Target: tRNA-specific adenosine deaminase from Mycobacteriaceae, MPSPPRPVTSVADMLDVAYAEARKGLSEGGIPIGAALFSAGGTLLGSGHNRRVQDDDPSVHAETDAFRNAGRQRDYRSTVMVTTLSPCWYCSGLVRQFNIGAVIVGESRTFTGGHEWLAEHGVEVTVLDDDRCVSMMTEFIDAEPDLWNEDIGR

Starting minibinder: NKIIENMSVDDKLYRTYLYKSLGLDKEKFVKYLDLKQLDKAAKKYKDDEDIQQGVKIAREYIANQ

All structures and binding outcomes here are computed predictions for each variant, and none is a measurement.

## Step 1: Positions 14 and 24

Suppose the binder carried Y14→L and L24→V. Would it be predicted to bind more poorly?

Result: Yes, much more poorly. Originally, Y14 in binder helix 2 rests against target D75, R77 and S78, and loop residue L24 against target E124. Smaller side chains may fail to reach these partners, but the variant has no reliable placement to check. The starting design remains the parent, the best design so far.

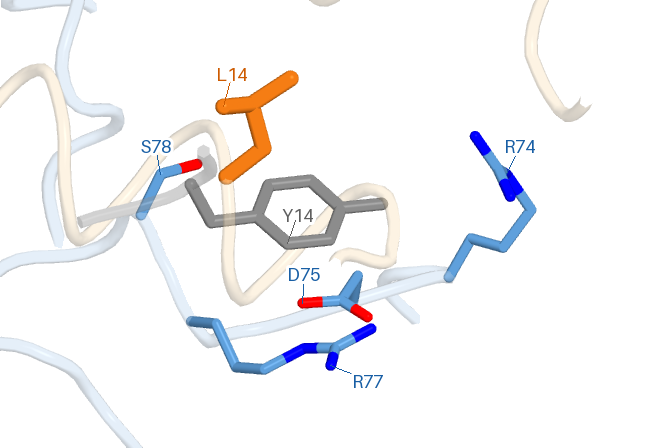
Y14→L is overlaid on the parent's pose near target R74, D75, R77 and S78, with the old side chain gray, the new orange and the target blue. Each close-up shows one of several predicted models, with close polar atoms joined by dashes; the text counts only contacts that most of the models share.

## Step 2: Positions 26 and 55

Evaluate K26→F with V55→I: is the predicted binder better, worse or equivalent?

Result: Better. Neither loop position 26 nor helix 5 position 55 holds a steady contact before or after. Binder Y14 and D50 adjust around target S78, with Y14's backbone taking over the hydrogen bond, but the contacts do not explain the gain. Both changes enter the parent.

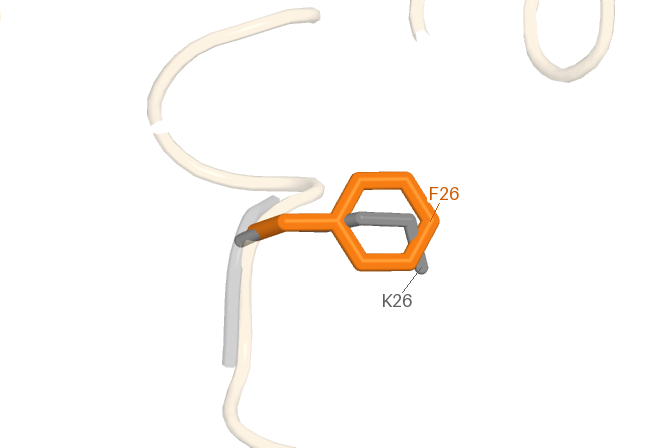
K26→F is shown, with no target residue close enough to draw.

## Step 3: Positions 11 and 22

Can D11→Y with L22→M be regarded as beneficial for predicted engagement of the target?

Result: No, the pair is detrimental. In helix 2, D11 gives up a salt bridge to target R77, while tyrosine packs against R77 and N99. Position 22 moves from target V80 to A102. Binder R15 gains hydrogen bonds and Y17 loses one. The new contacts may not repay the lost charge pairing, and the parent stays.

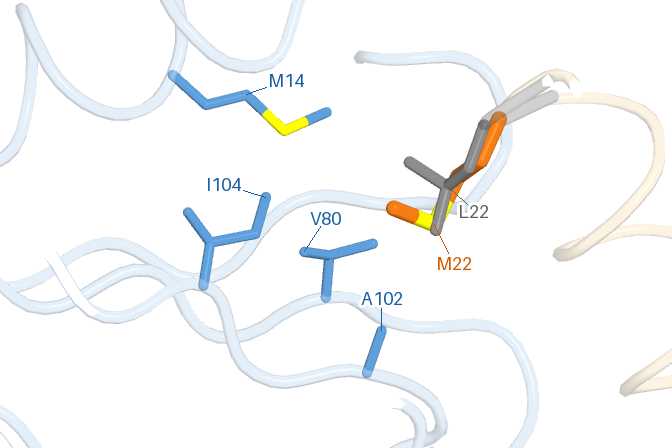
L22→M is shown beside target M14, V80, A102 and I104.

## Step 4: Positions 14 and 19

Choose one label for the predicted effect of Y14→R with Y19→H: beneficial, detrimental or neutral.

Result: Detrimental, strongly. R14 pairs with target D75 but brings positive charge near target R77, whose salt bridge to binder D11 disappears. H19, also in helix 2, still touches target E124 but lacks tyrosine's hydrogen bond. Repulsion from R77 is a plausible cost, and neither change is kept.

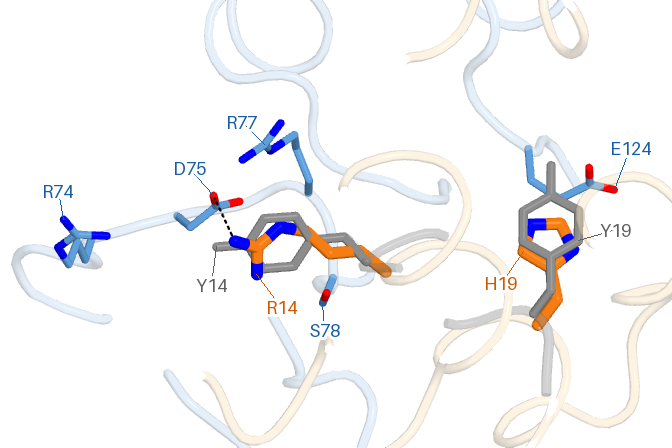
Y14→R and Y19→H are shown with target R74, D75, R77, S78 and E124.

## Step 5: Positions 14, 19 and 29

Do Y14→H, Y19→T and F29→Y make this a weaker predicted binder?

Result: No, a stronger one. H14 gives up tyrosine's contacts with target R74 and D75 and hydrogen bonds to R77 and S78. T19 only packs against target E124, but Y29 in helix 3, where phenylalanine made no steady contact, now supplies the hydrogen bond. Binder R15 and L18 also gain contacts with target G101 and T79, respectively. The polar groups seem better matched, though no single change can be credited. All three join the parent.

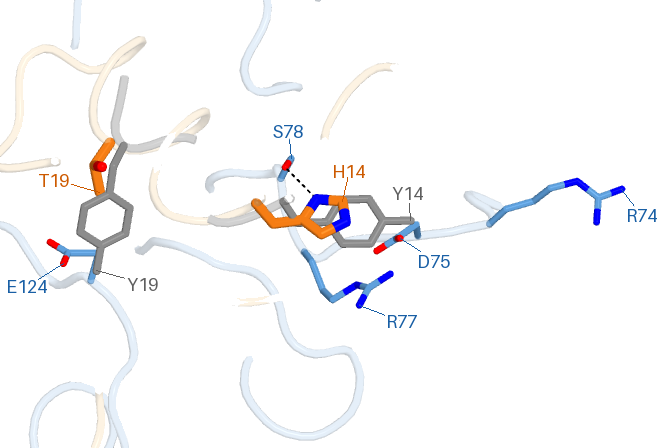
Y14→H and Y19→T are shown with target R74, D75, R77, S78 and E124.

## Step 6: Positions 3, 21 and 24

Suppose I3→S, S21→Y and L24→R were present. Would the modelled binder become poorer?

Result: Yes, far poorer. Position 3 in helix 1 loses its faint contact. S21 in helix 2 hydrogen bonds to the target's A40 backbone, whereas Y21 reaches V8, M14 and G42. R24 forms a salt bridge with target E124. Despite these additions, binder R15 and L18 lose packing, perhaps because bulkier neighbours unseat the helix. The parent stands.

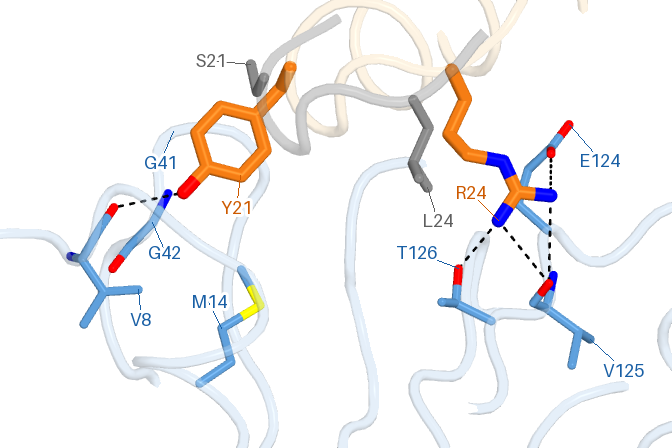
S21→Y and L24→R are shown near target V8, M14, G42, E124 and T126.

## Step 7: Positions 18 and 22

Evaluate L18→H with L22→E: better, worse or equivalent in the prediction?

Result: Much worse, with no dependable pose. In the parent's helix 2, L18 nestles among target A40, S78, T79, G101 and A102, while L22 covers V11, M14 and V80. Burying polar or charged groups on this largely nonpolar patch probably costs their contact with water for little return. The leucines stay.

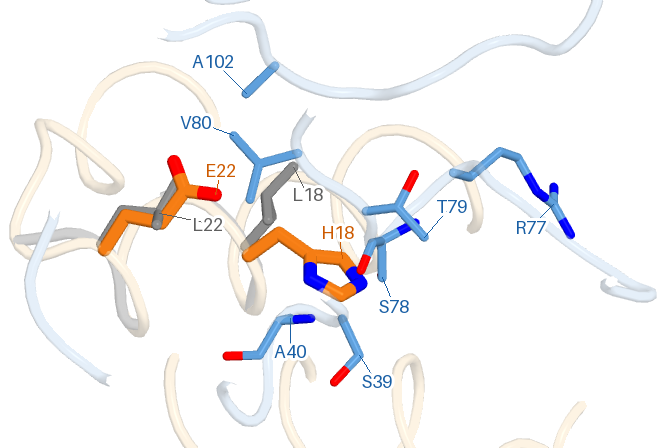
L18→H and L22→E are overlaid on the parent's pose near target A40, S78, T79, V80 and A102.

## Step 8: Positions 14, 26 and 37

Can H14→Y, F26→Y and Q37→M be expected to benefit engagement?

Result: No, they are very detrimental. The binder shifts, position 14 leaves target R77 and S78, and binder R15 leaves target G101. Position 26 and helix 4 position 37 have no steady contact either way. Y14 sat at the interface in earlier parents, so tyrosine alone is no clear explanation. The set is dropped.

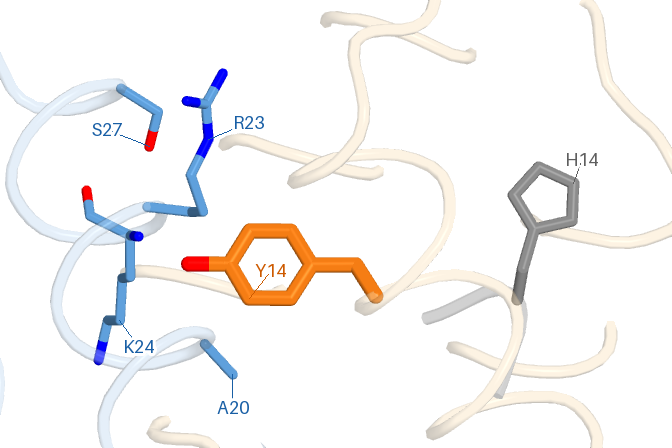
H14→Y is shown near target A20, R23, K24 and S27, with the parent overlaid on the variant's pose.

## Step 9: Positions 11 and 28

Label the predicted effect of D11→S with K28→L: beneficial, detrimental or neutral.

Result: Severely detrimental. In the parent, D11 pairs with target R77, and K28 in helix 3 with target E124. Neutral replacements cannot form these salt bridges, which may be why the variant finds no convincing position. Both charges are retained.

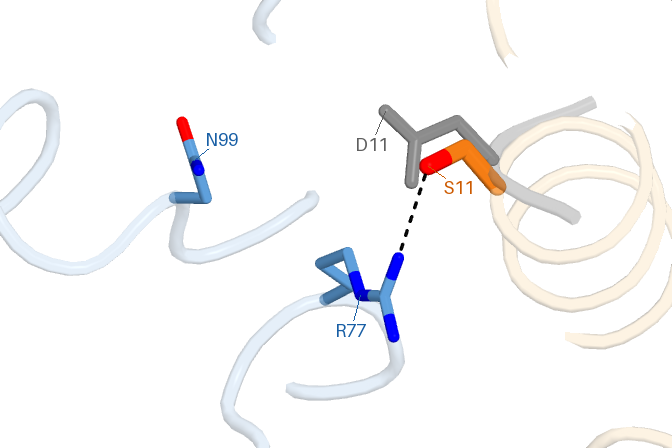
D11→S is shown with target R77 and N99.

## Step 10: Positions 14, 19 and 50

Do H14→Q, T19→E and D50→N weaken predicted binding?

Result: Yes, greatly. Q14 keeps much of histidine's contact with target R77 and S78, and N50 in helix 5 touches target S78 as aspartate did. E19, however, puts negative charge beside target E124, and binder R15, L18 and L22 lose packing. Repulsion is a likely contributor, though it is not isolated. The parent is unchanged.

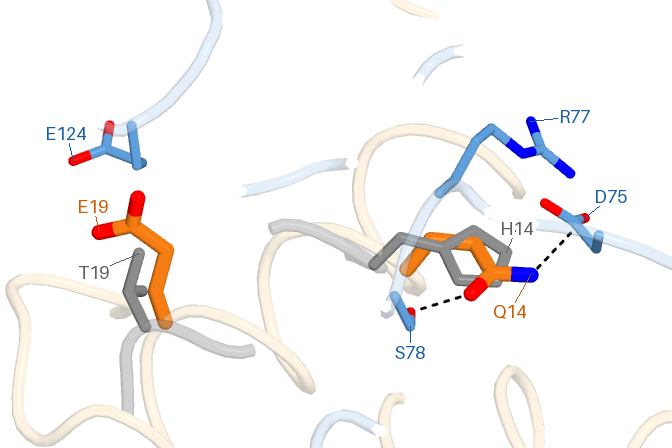
H14→Q and T19→E are shown with target D75, R77, S78 and E124.

## Step 11: Positions 15 and 17

Suppose R15→A and Y17→F were made in helix 2. Would predicted binding suffer?

Result: Yes, badly. R15 hydrogen bonds to the target backbone at G101 and G122, which alanine cannot reach. F17 keeps tyrosine's packing on target A40 and adds S78, but binder H14 and S21 each lose a hydrogen bond. Losing the arginine anchor seems the likelier cause. Both changes are discarded.

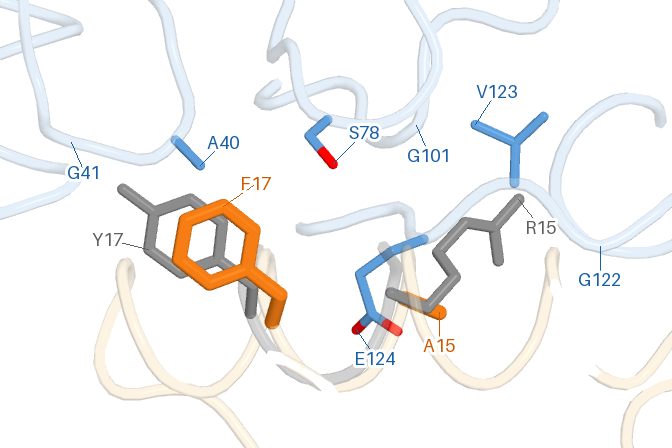
R15→A and Y17→F are shown near target A40, S78, G101 and G122.

## Step 12: Positions 10, 21 and 24

Evaluate D10→P, S21→G and L24→N: is the modelled binder better, worse or equivalent?

Result: Far worse, and it cannot be placed reliably. The parent's D10 pairs with target R77, S21 bonds to the target's A40 backbone, and L24 only brushes target E124 and T126. Proline and glycine remove those polar side chains and may also destabilize helix 2. Nothing carries forward.

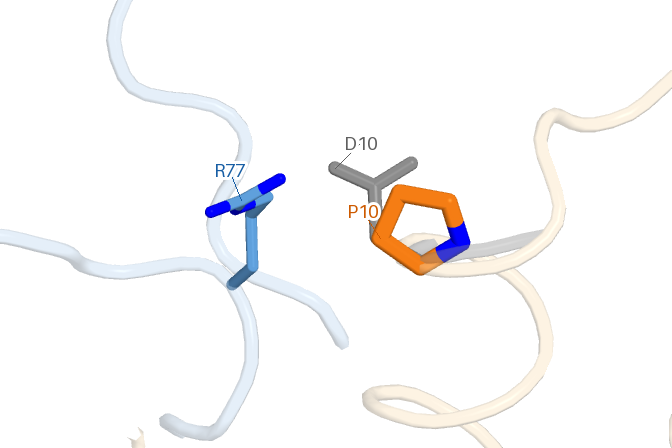
D10→P is overlaid on the parent's pose beside target R77.

## Step 13: Positions 11 and 14

Can D11→L with H14→W be regarded as beneficial in the prediction?

Result: No, the pair is highly detrimental. The parent's D11 and H14 both engage target R77, and H14 also bonds to S78. Leucine offers no charge and tryptophan may crowd this polar loop, though no trustworthy pose emerges to confirm it. The parent holds.

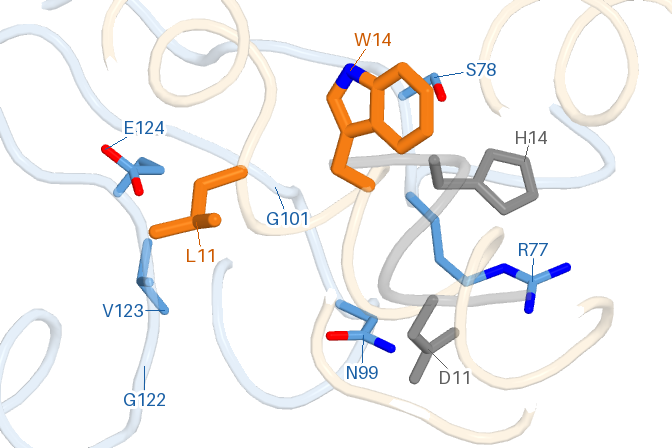
D11→L and H14→W are overlaid on the parent's pose near target R77, S78 and N99.

## Step 14: Positions 3 and 18

Choose a label for I3→E with L18→M: predicted beneficial, detrimental or neutral.

Result: Detrimental by a wide margin. Position 3 only grazes target E120 and G122 in either form, although glutamate is an unfavorable charge near E120. M18 gains target V80 but loses A40 and T79, and binder H14 and R15 lose backbone hydrogen bonds. Branched leucine may fit better than flexible methionine. Neither change is adopted.

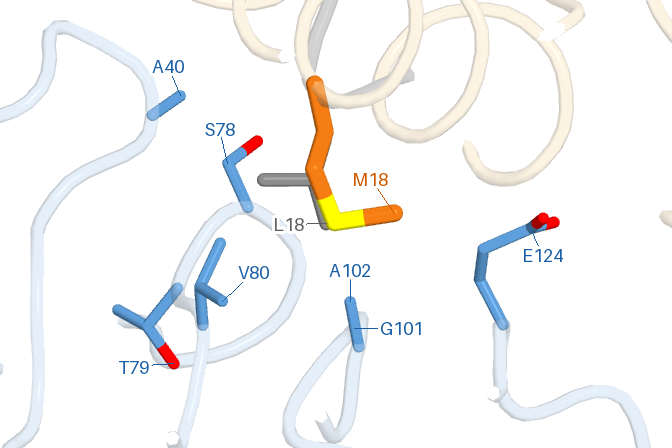
L18→M is shown among target A40, S78, T79, V80, G101 and A102.

## Step 15: Positions 14, 17 and 24

Do H14→F, Y17→Q and L24→R make the predicted binder weaker?

Result: Yes, much weaker, with no settled pose. Phenylalanine cannot make H14's side-chain hydrogen bonds to target R77 and S78, glutamine removes the ring lying on target A40, and arginine adds charge where L24 made faint contact. Any of these could contribute. The parent remains.

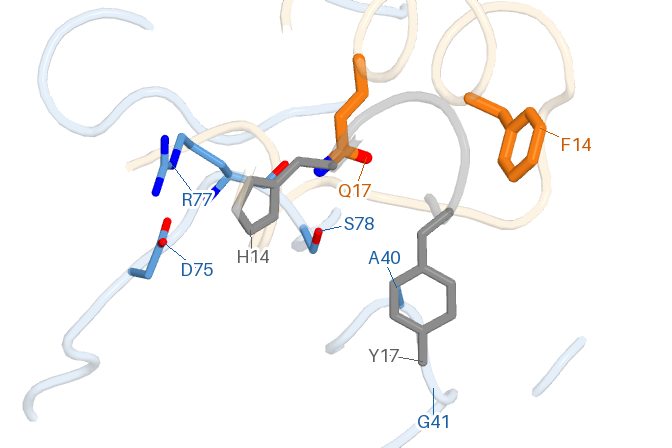
H14→F and Y17→Q are overlaid on the parent's pose near target A40, G41, R77 and S78.

## Step 16: Positions 17, 24 and 39

Suppose Y17→W, L24→F and D39→E were present. Would this become a poorer predicted binder?

Result: No, a better one. W17 extends tyrosine's packing on target A40 to G41. F24 lies against target V11 and T126, where leucine only skimmed the surface. Position 39 in helix 4 stays clear of the target. The larger rings plausibly bury more surface, though their shares are unknown. All three changes enter the parent.

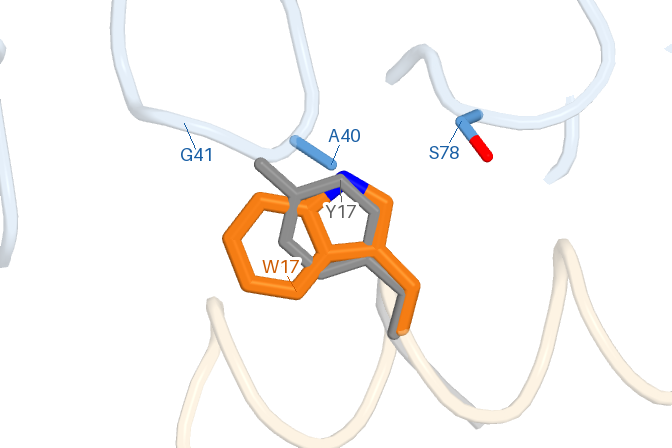
Y17→W is shown with target A40, G41 and S78.

## Step 17: Positions 17 and 19

Evaluate W17→Y with T19→Y: better, worse or equivalent as modelled?

Result: Much worse. Y17 loses target G41. Y19 adds hydrogen bonds to the target backbone at G101 and E124, but binder R15 loses its own bond to G101, and L18 and F24 lose target A102 and T126. Tyrosine worked at 19 in earlier parents, so it may compete with the present neighbours. W17 and T19 stay.

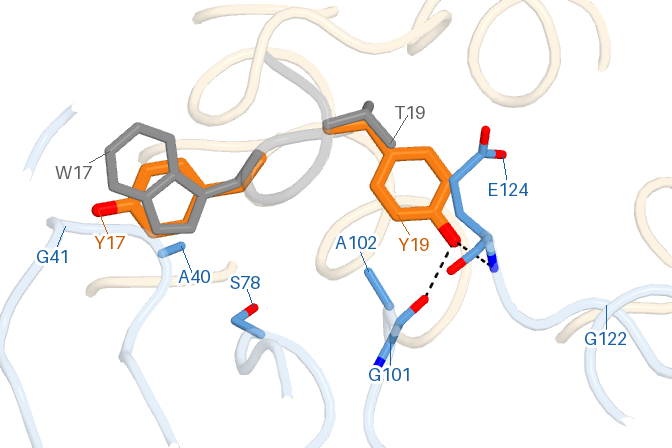
W17→Y and T19→Y are shown near target A40, G41, G101 and E124.

## Step 18: Positions 35, 45 and 64

Can L35→D, Y45→H and N64→K be expected to benefit engagement?

Result: No, they are essentially inconsequential. These positions, in helix 4, a loop and helix 5, make no steady target contact before or after, which fits the outcome. The parent is kept.

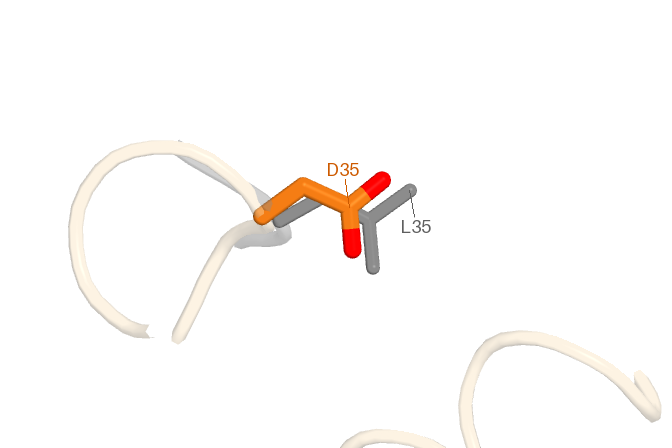
L35→D is shown, with no target residue near enough to draw.

## What the predictions favor

The best design comes from step 16 and is predicted to bind far better than the start, with a confidently modelled interface. It carries Y14→H, Y17→W, Y19→T, L24→F, K26→F, F29→Y, D39→E and V55→I.

Final sequence: NKIIENMSVDDKLHRTWLTKSLGFDFEKYVKYLDLKQLEKAAKKYKDDEDIQQGIKIAREYIANQ

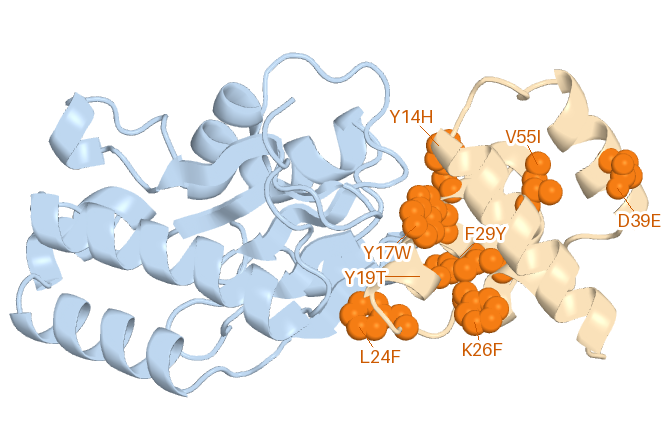
The final complex has the target in pale blue, the binder in pale orange and the changed side chains as orange spheres.

Binder helix 2 carries most of the interface. At its centre, the predictions favor leucines at 18 and 22 against target A40, V80, A102 and M14. Large aromatics flank them, with W17 on target A40 and G41, and F24 on target V11 and T126.

Around that core they favor matched polar groups. Acidic D11 and hydrogen-bonding H14 serve target R77 and S78, while long, basic R15 and small S21 bond to exposed target backbone. Compact T19, basic K28 and the hydroxyl of Y29 surround target E124.

Since every step combines changes, these preferences are inferences. The predictions argue against polar residues in the leucine core, like charges at 14 and 19 beside target R77 and E124, removal of the D11, R15 or K28 anchors, helix breakers, and bulk that gains contacts at its neighbours' expense.